Changes to a minibinder against an HAD-IA family hydrolase

The target was an HAD-IA family hydrolase from an Actinomycetes bacterium, possibly a single domain of the full protein. Its site comprised two strands and the helices and loops around them, with both nonpolar and charged side chains. The first strand of the 76-residue binder lay between those target strands, paired with each through backbone hydrogen bonds. All structures and outcomes here came from computational prediction and may not reflect real binding.

Target sequence: MAPGQYSVITPMLDKVSELRKRGYATGLLTNSFAEFRPTMQRDLRFEDFSAVVESFAIGARKPEPAIYEATAQMLQVQHSEILYLDDFPQNIAMAQTFSWSTIEVRDPLLALAEIDSFLPD

Starting binder sequence: MIKVLVLSVEFEFDEELSELAEKIFEFDRILNKLTEEEKKEFAEVRKKVKEIIKERGSKPVYMKINGYVFPITGIE

Predicted starting complex, target first:
Amino acid sequence: MAPGQYSVITPMLDKVSELRKRGYATGLLTNSFAEFRPTMQRDLRFEDFSAVVESFAIGARKPEPAIYEATAQMLQVQHSEILYLDDFPQNIAMAQTFSWSTIEVRDPLLALAEIDSFLPD
Amino acid sequence: MIKVLVLSVEFEFDEELSELAEKIFEFDRILNKLTEEEKKEFAEVRKKVKEIIKERGSKPVYMKINGYVFPITGIE
């Protein structure tokens, strides 16, 4: 078990903060329980996200189509305007049926670098 | 053109919690259609999950975020 587990996610959260400053919206898509919401709010800095899509609030979870539709609706964007990161192949496959751009995460640091290839600058 | 980045979050449970977690997901799916008996069962399952996590300090539950994995530090 690695010490400093919060520091392991810090580069991803810093990327979110950077993208917000550049004018991009950001979202979380979660298969979660209501009981874990306080933990997520504390650890993920919910204020940095334009929408947090929670399976318990929607009544559907990944990879069910309904939660992907809800995500685009809550963010008020077209499906083609979404870049989605997930480490589970089945979740990625469903996102692709909606024509989301996707990064299937195997290595988080490589995924962070890959984000830049989707963004003009 | 891309306008939004969406990250994923999921929770991973040990064997003991896994069956209870699946029940919660299924109850959430039909929340508006639960019978009174099912509402009581749902409440008991949620209570049991909270009790197990409180007894163990929630270490048997992991949050997964885009390839990052770490234990839950608490539930409340």

Round 1. The changes to the binder were N66->S + F70->M. Loop residue N66 had rested against target L85, and F70, in the third strand, against target I9. With both applied, binding was predicted to go up. S66 kept its contact and added a hydrogen bond to the backbone of target L85, while M70 stayed on target I9 and also reached target D43. A small hydroxyl side chain and a flexible nonpolar one may have fitted more closely, though their contributions could not be separated. This variant became the current lead.

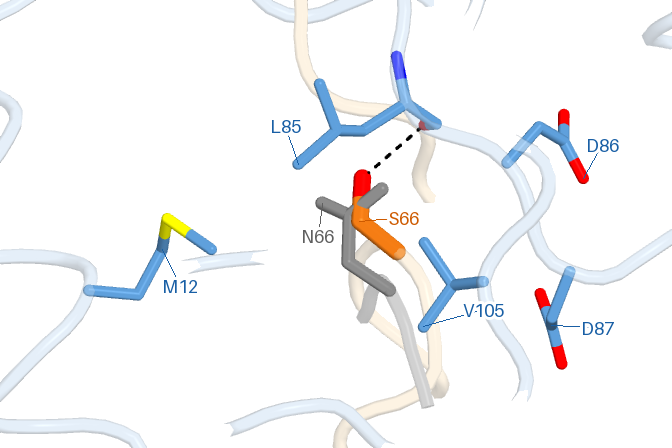
Binder change N66->S near target L85, D86 and D87, with the old side chain in gray, the new one in orange and target residues in blue. Here and below, any dashes link polar atoms that lie close in one sampled model; the text goes by what most predictions agree on, which may be fewer bonds.

Round 2. E22->W + F25->W altered the binder's first helix, where E22 had formed a salt bridge with target R61 and F25 had leaned on the same arginine. Modelled binding was reduced. Both tryptophans touched target R61, and W25 also met target N31 and F33, but the salt bridge was gone. The added ring surface apparently did not repay the lost charge pair, or was too bulky. The pair was dropped.

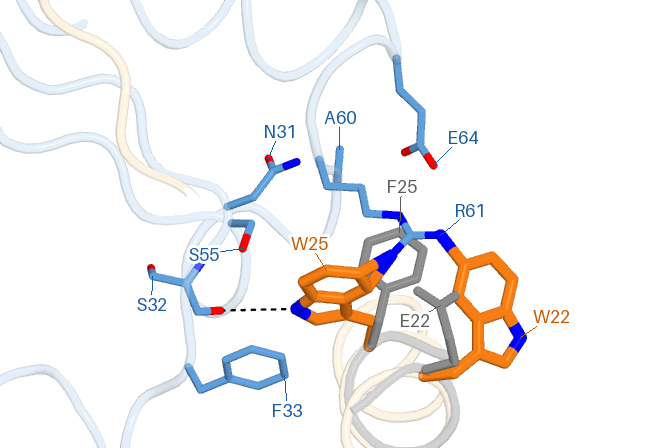
Binder changes E22->W + F25->W with target N31, F33 and R61.

Round 3. R29->K + E76->N changed a first-helix arginine that had paired with target E64 and a loop glutamate with no consistent target contact. The expected effect was that binding got neither stronger nor weaker. K29 preserved the salt bridge, and N76 touched target P38 without evident benefit. The current lead stayed in place.

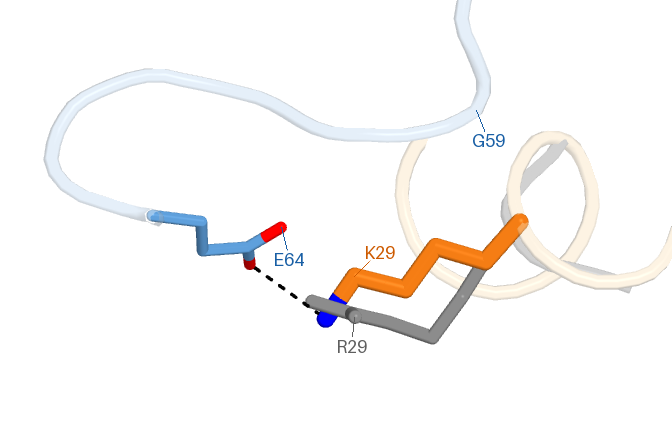
Binder change R29->K beside target G59 and E64.

Round 4. R29->K was tested alone, again replacing the binder's salt-bridge partner for target E64. The variant was predicted to perform on par with the current lead and was not kept. Lysine formed the same bridge, suggesting that either positively charged side chain could serve this acidic spot.

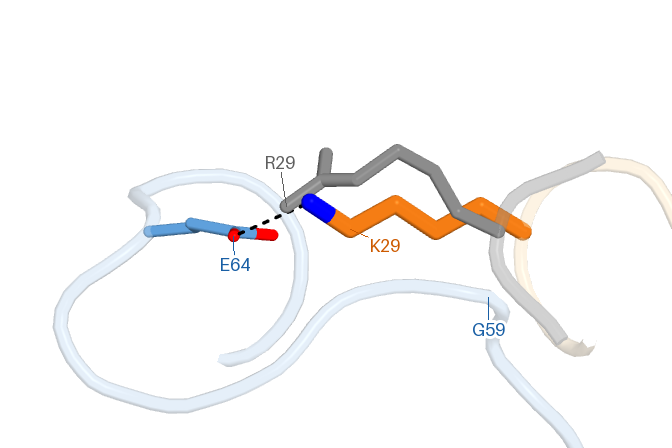
The single binder change R29->K, with target G59 and E64.

Round 5. F25->A removed the first-helix ring that had lain against target R61. In the model, this looked like a far worse binder than the current lead. A25 only grazed target F33 and R61, and the salt bridge from binder E22 to target R61 disappeared too. The ring probably both covered the arginine and held it in position for its acidic partner, which a methyl group could not do. F25 was retained.

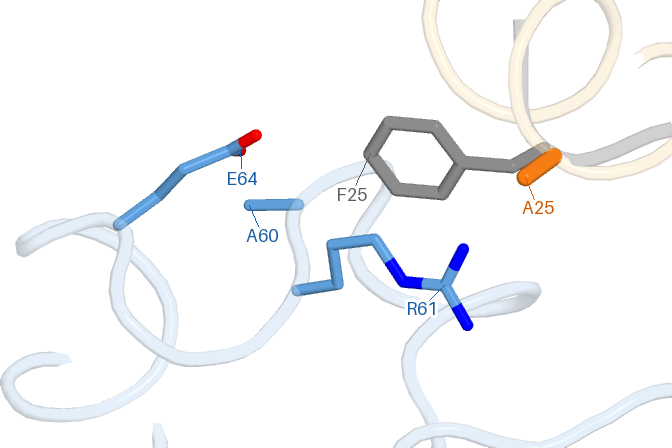
Binder change F25->A near target A60, R61 and E64.

Round 6. The changes were I2->K + M70->Y. Near the binder's N-terminus, I2 had nestled against target E81, L83, F118 and L119, while M70 had touched target I9 and D43. With both installed, the design was expected to be an equivalent binder. K2 left the nonpolar patch and merely brushed target G23, Y24 and E81. Y70 kept the methionine's neighbors and added a hydrogen bond to target D43. A loss at one position may have offset a gain at the other, or both may have mattered little. Neither was carried forward.

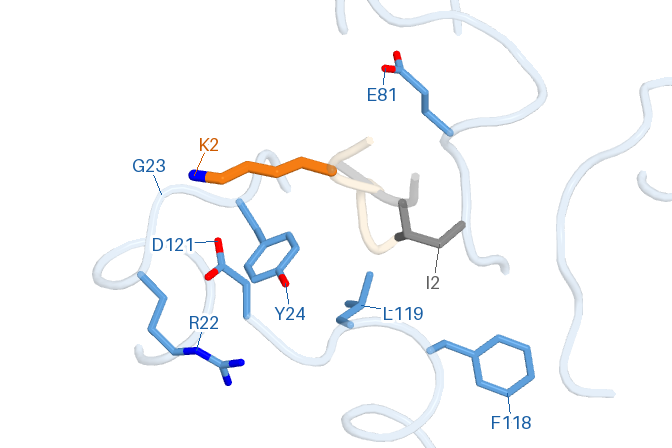
Binder change I2->K among target Y24, E81, F118 and L119.

Round 7. F25->V + Y68->L replaced two aromatic binder residues. F25 had rested on target R61. Y68, in the third strand, had contacted target S7, V8, I9, M12 and P108 and hydrogen-bonded to the backbone of that proline. With these changes, predicted binding went down sharply. V25 touched target F33 and R61, while L68 kept most of the tyrosine's neighbors but lost the hydrogen bond. Binder S8 also lost its hydrogen bond to target D86. Given round 5, removal of the F25 ring could have explained much of the drop, leaving the cost of L68 uncertain. Both changes were discarded.

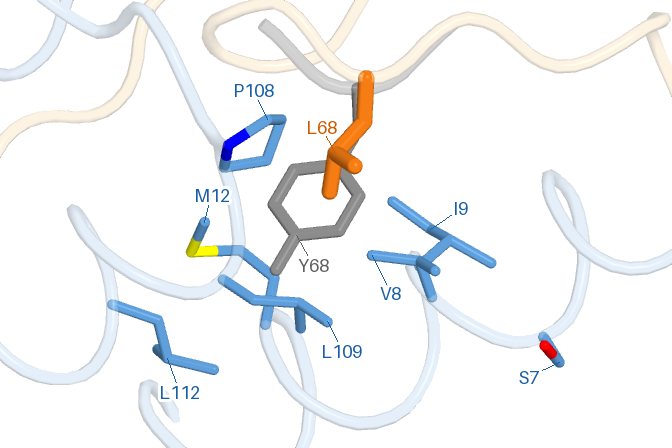
Binder change Y68->L with target V8, I9, M12 and P108.

Round 8. V61->I lengthened a side chain in the binder's second strand that had touched target F36. Computed binding was maintained. Isoleucine met the same ring and found no new partner, so the extra carbon seemed to be tolerated without being useful. The current lead was unchanged.

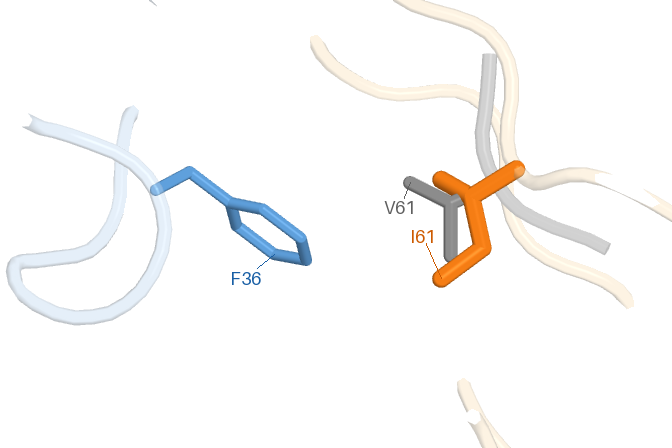
Binder change V61->I beside target F36.

Round 9. T73->Y replaced a binder loop residue that had hydrogen-bonded to target R42. The predicted effect was stronger binding. Y73 made no consistent target contact, and a few contacts elsewhere were lost, including that of binder Y68 with target S7. The contacts therefore did not explain the gain. The variant became the current lead, carrying Y73 along with S66 and M70.

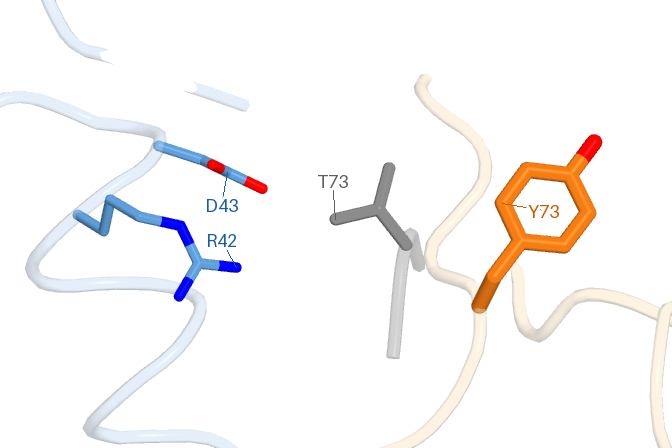
Binder change T73->Y near target R42 and D43.

Round 10. The binder changes were I65->L + V69->E + I75->V. I65, in the second strand, had contacted target I9 and L44; V69, in the third, had skimmed target V8; and loop residue I75 had lain against target E35 and F36. The variant was predicted to perform worse than the current lead. L65 extended its contacts to target M12 and L13, V75 kept the same partners, and E69 had no stable contact. An unpaired charge at position 69 or reduced bulk at 75 might have been responsible, but no change was isolated. The set was dropped.

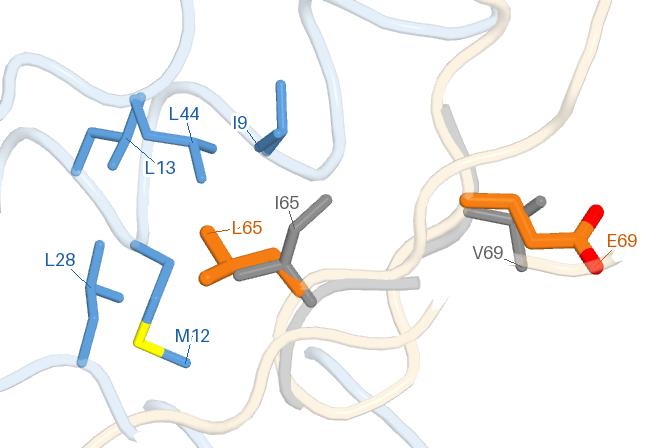
Binder changes I65->L + V69->E with target I9, M12, L13 and L44.

Round 11. K48->R changed a residue in the binder's second helix that had no regular contact with the target. In the prediction, it looked like neither a better nor a worse binder. Arginine also stayed clear of the target, so swapping one positive charge for another presumably had little to act on. It was not kept.

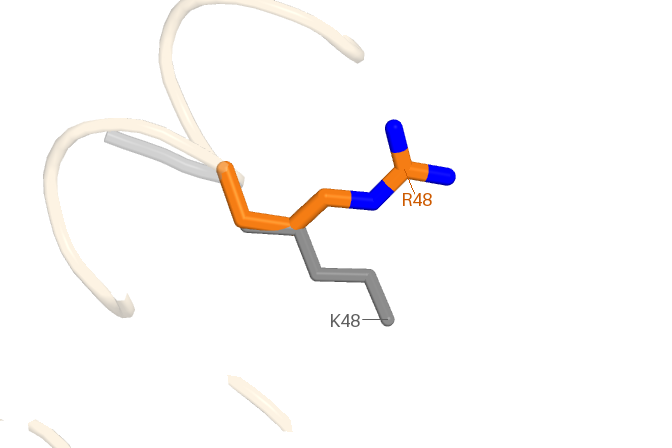
Binder change K48->R, with no target residue close enough to be drawn.

Round 12. The changes were V4->K + D28->M. In the binder's first strand, V4 had sat among target A25, T26, L75, V77 and I82, while first-helix D28 had touched target F56. With both installed, the design was expected to be a far inferior binder. K4 kept its backbone pairing but lost contact with target T26, L75 and I82, and neighboring binder K3 lost its backbone bond to target A25. M28 remained against target F56. Putting a long, charged side chain into a largely nonpolar pocket was the more plausible cause, although it was not tested alone. The current lead stood.

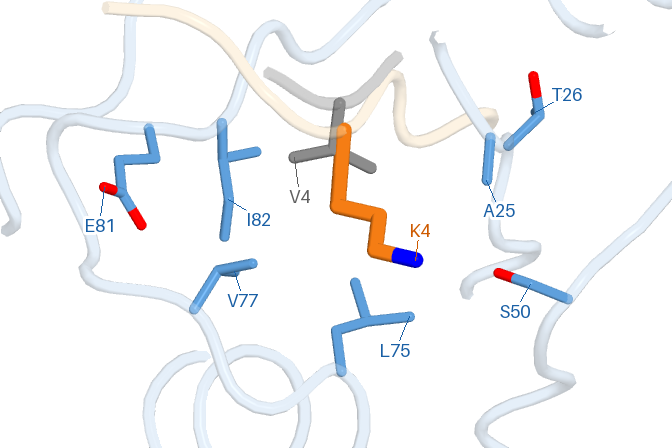
Binder change V4->K among target A25, T26, L75, V77 and I82.

Round 13. L7->S changed another first-strand binder residue, whose side chain had lodged against target M12, F49 and L85. With serine there, binding was predicted to go down. The backbone hydrogen bonds to target G27 and L29 survived, but the side-chain contacts vanished. A small polar residue probably left this hydrophobic pocket underfilled, a loss that strand pairing did not make up for. L7 was retained.

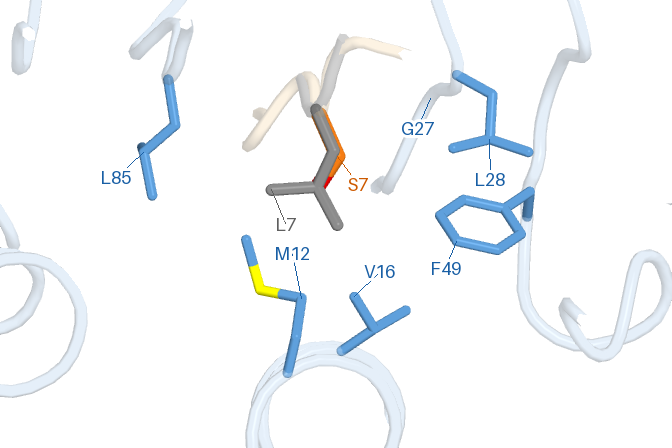
Binder change L7->S with target M12, F49 and L85.

Round 14. The changes were S8->N + A21->L. Binder S8, in the first strand, had fitted against target Y84 and D86, with side-chain hydrogen bonds to target D86 and the backbone of target L85. A21, in the first helix, had touched target F33. Modelled binding was greatly reduced. N8 kept the bond to target D86 but lost the side-chain bond to target L85, and the backbone of binder V9 switched its hydrogen bond from target K62 to T30. L21 still met target F33. Either larger residue could have crowded a close-fitting spot, and neither was carried forward.

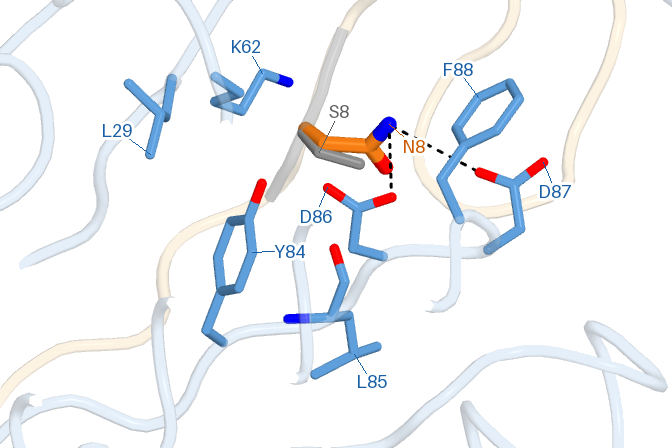
Binder change S8->N near target K62, Y84, L85 and D86.

Round 15. Y68->F removed the hydroxyl from the binder ring that had contacted target V8, I9, M12 and P108 and hydrogen-bonded to that proline's backbone. The computed effect on binding was neutral. F68 lost the hydrogen bond but kept those neighbors and added target L109 and L112. The hydroxyl seemed dispensable, perhaps because additional nonpolar contact compensated. The current lead kept its tyrosine.

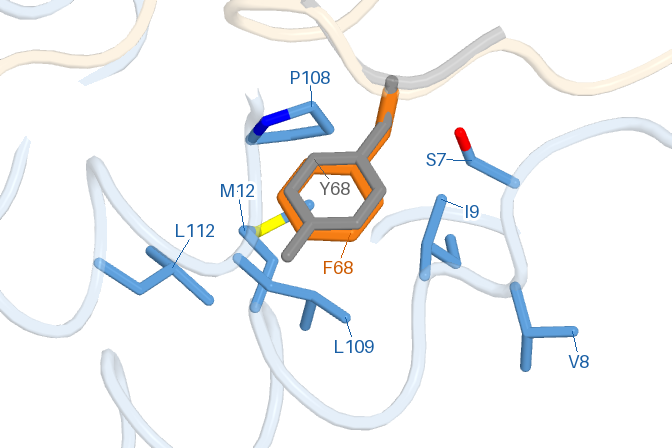
Binder change Y68->F with target I9, M12, P108, L109 and L112.

Round 16. The binder changes were P60->A + I65->L + Y68->F. Loop residue P60 had made no consistent target contact, I65 had touched target I9 and L44, and Y68 had lain against target V8, I9, M12 and P108. The variant was predicted to perform better than the current lead and replaced it. A60 just reached target M1, L65 lightly met target M12, L13, L28 and L44, and F68 contacted target S7, I9, M12, P108 and L109. Elsewhere, binder S8 traded its side-chain bond to target L85 for one to target K62, and binder E10 gained a hydrogen bond to target N31. F68 alone had been neutral and L65 had appeared in a less favorable set, so the gain may have come from freeing the backbone at position 60 or from the changes acting together.

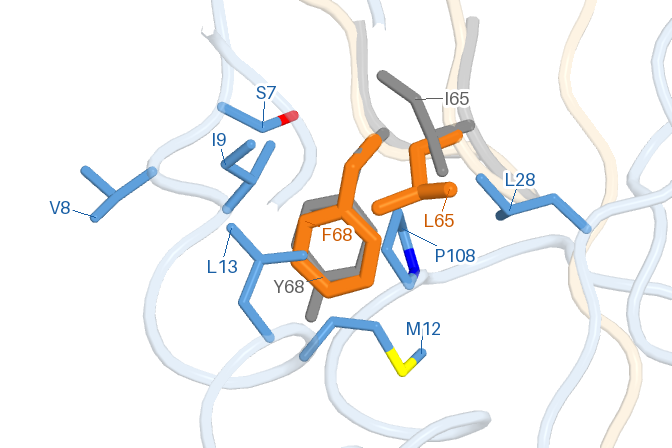
Binder changes I65->L + Y68->F with target I9, M12, L13, L28 and P108.

The best design overall came from round 16 and carried P60->A + I65->L + N66->S + Y68->F + F70->M + T73->Y. It was predicted to bind far better than the starting design, and its interface was modelled with confidence.

Final binder sequence: MIKVLVLSVEFEFDEELSELAEKIFEFDRILNKLTEEEKKEFAEVRKKVKEIIKERGSKAVYMKLSGFVMPIYGIE

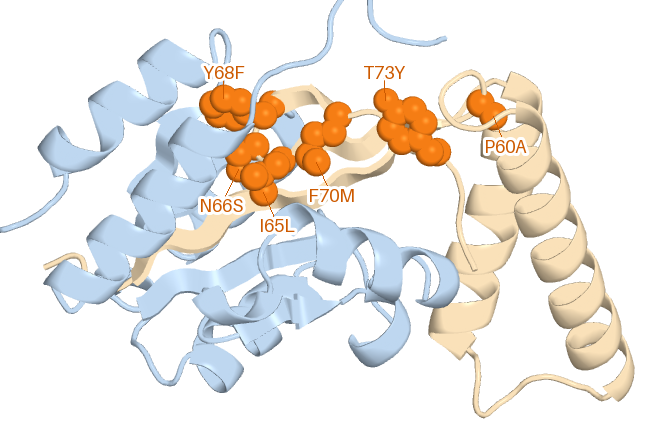
The final complex, with the target in pale blue, the binder in pale orange and the side chains that differ from the start as orange spheres.

Against this target, the predictions favored a binder strand paired with target A25 to N31 on one side and E81 to L85 on the other, with side chains suited to the pockets along it. Binder L7 supplied hydrophobic bulk against target M12, F49 and L85. On the less direct evidence of paired changes, position 4 suited a compact nonpolar residue and position 8 a small hydrogen-bonding one. In the first helix, the predictions favored phenylalanine at 25 against target R61, probably supported by an acid at 22, while either arginine or lysine at 29 served target E64.

Around target I9, M12 and P108, the model accepted tyrosine or phenylalanine at binder position 68. It favored S66 with M70, and A60 with L65 and F68, as combinations, and Y73 for reasons the contacts did not reveal. The changes to avoid, by these predictions, were shrinking binder F25 or L7 and, less certainly, placing a charge at position 4, giving up the E22 salt bridge, or enlarging positions 8 and 21 together.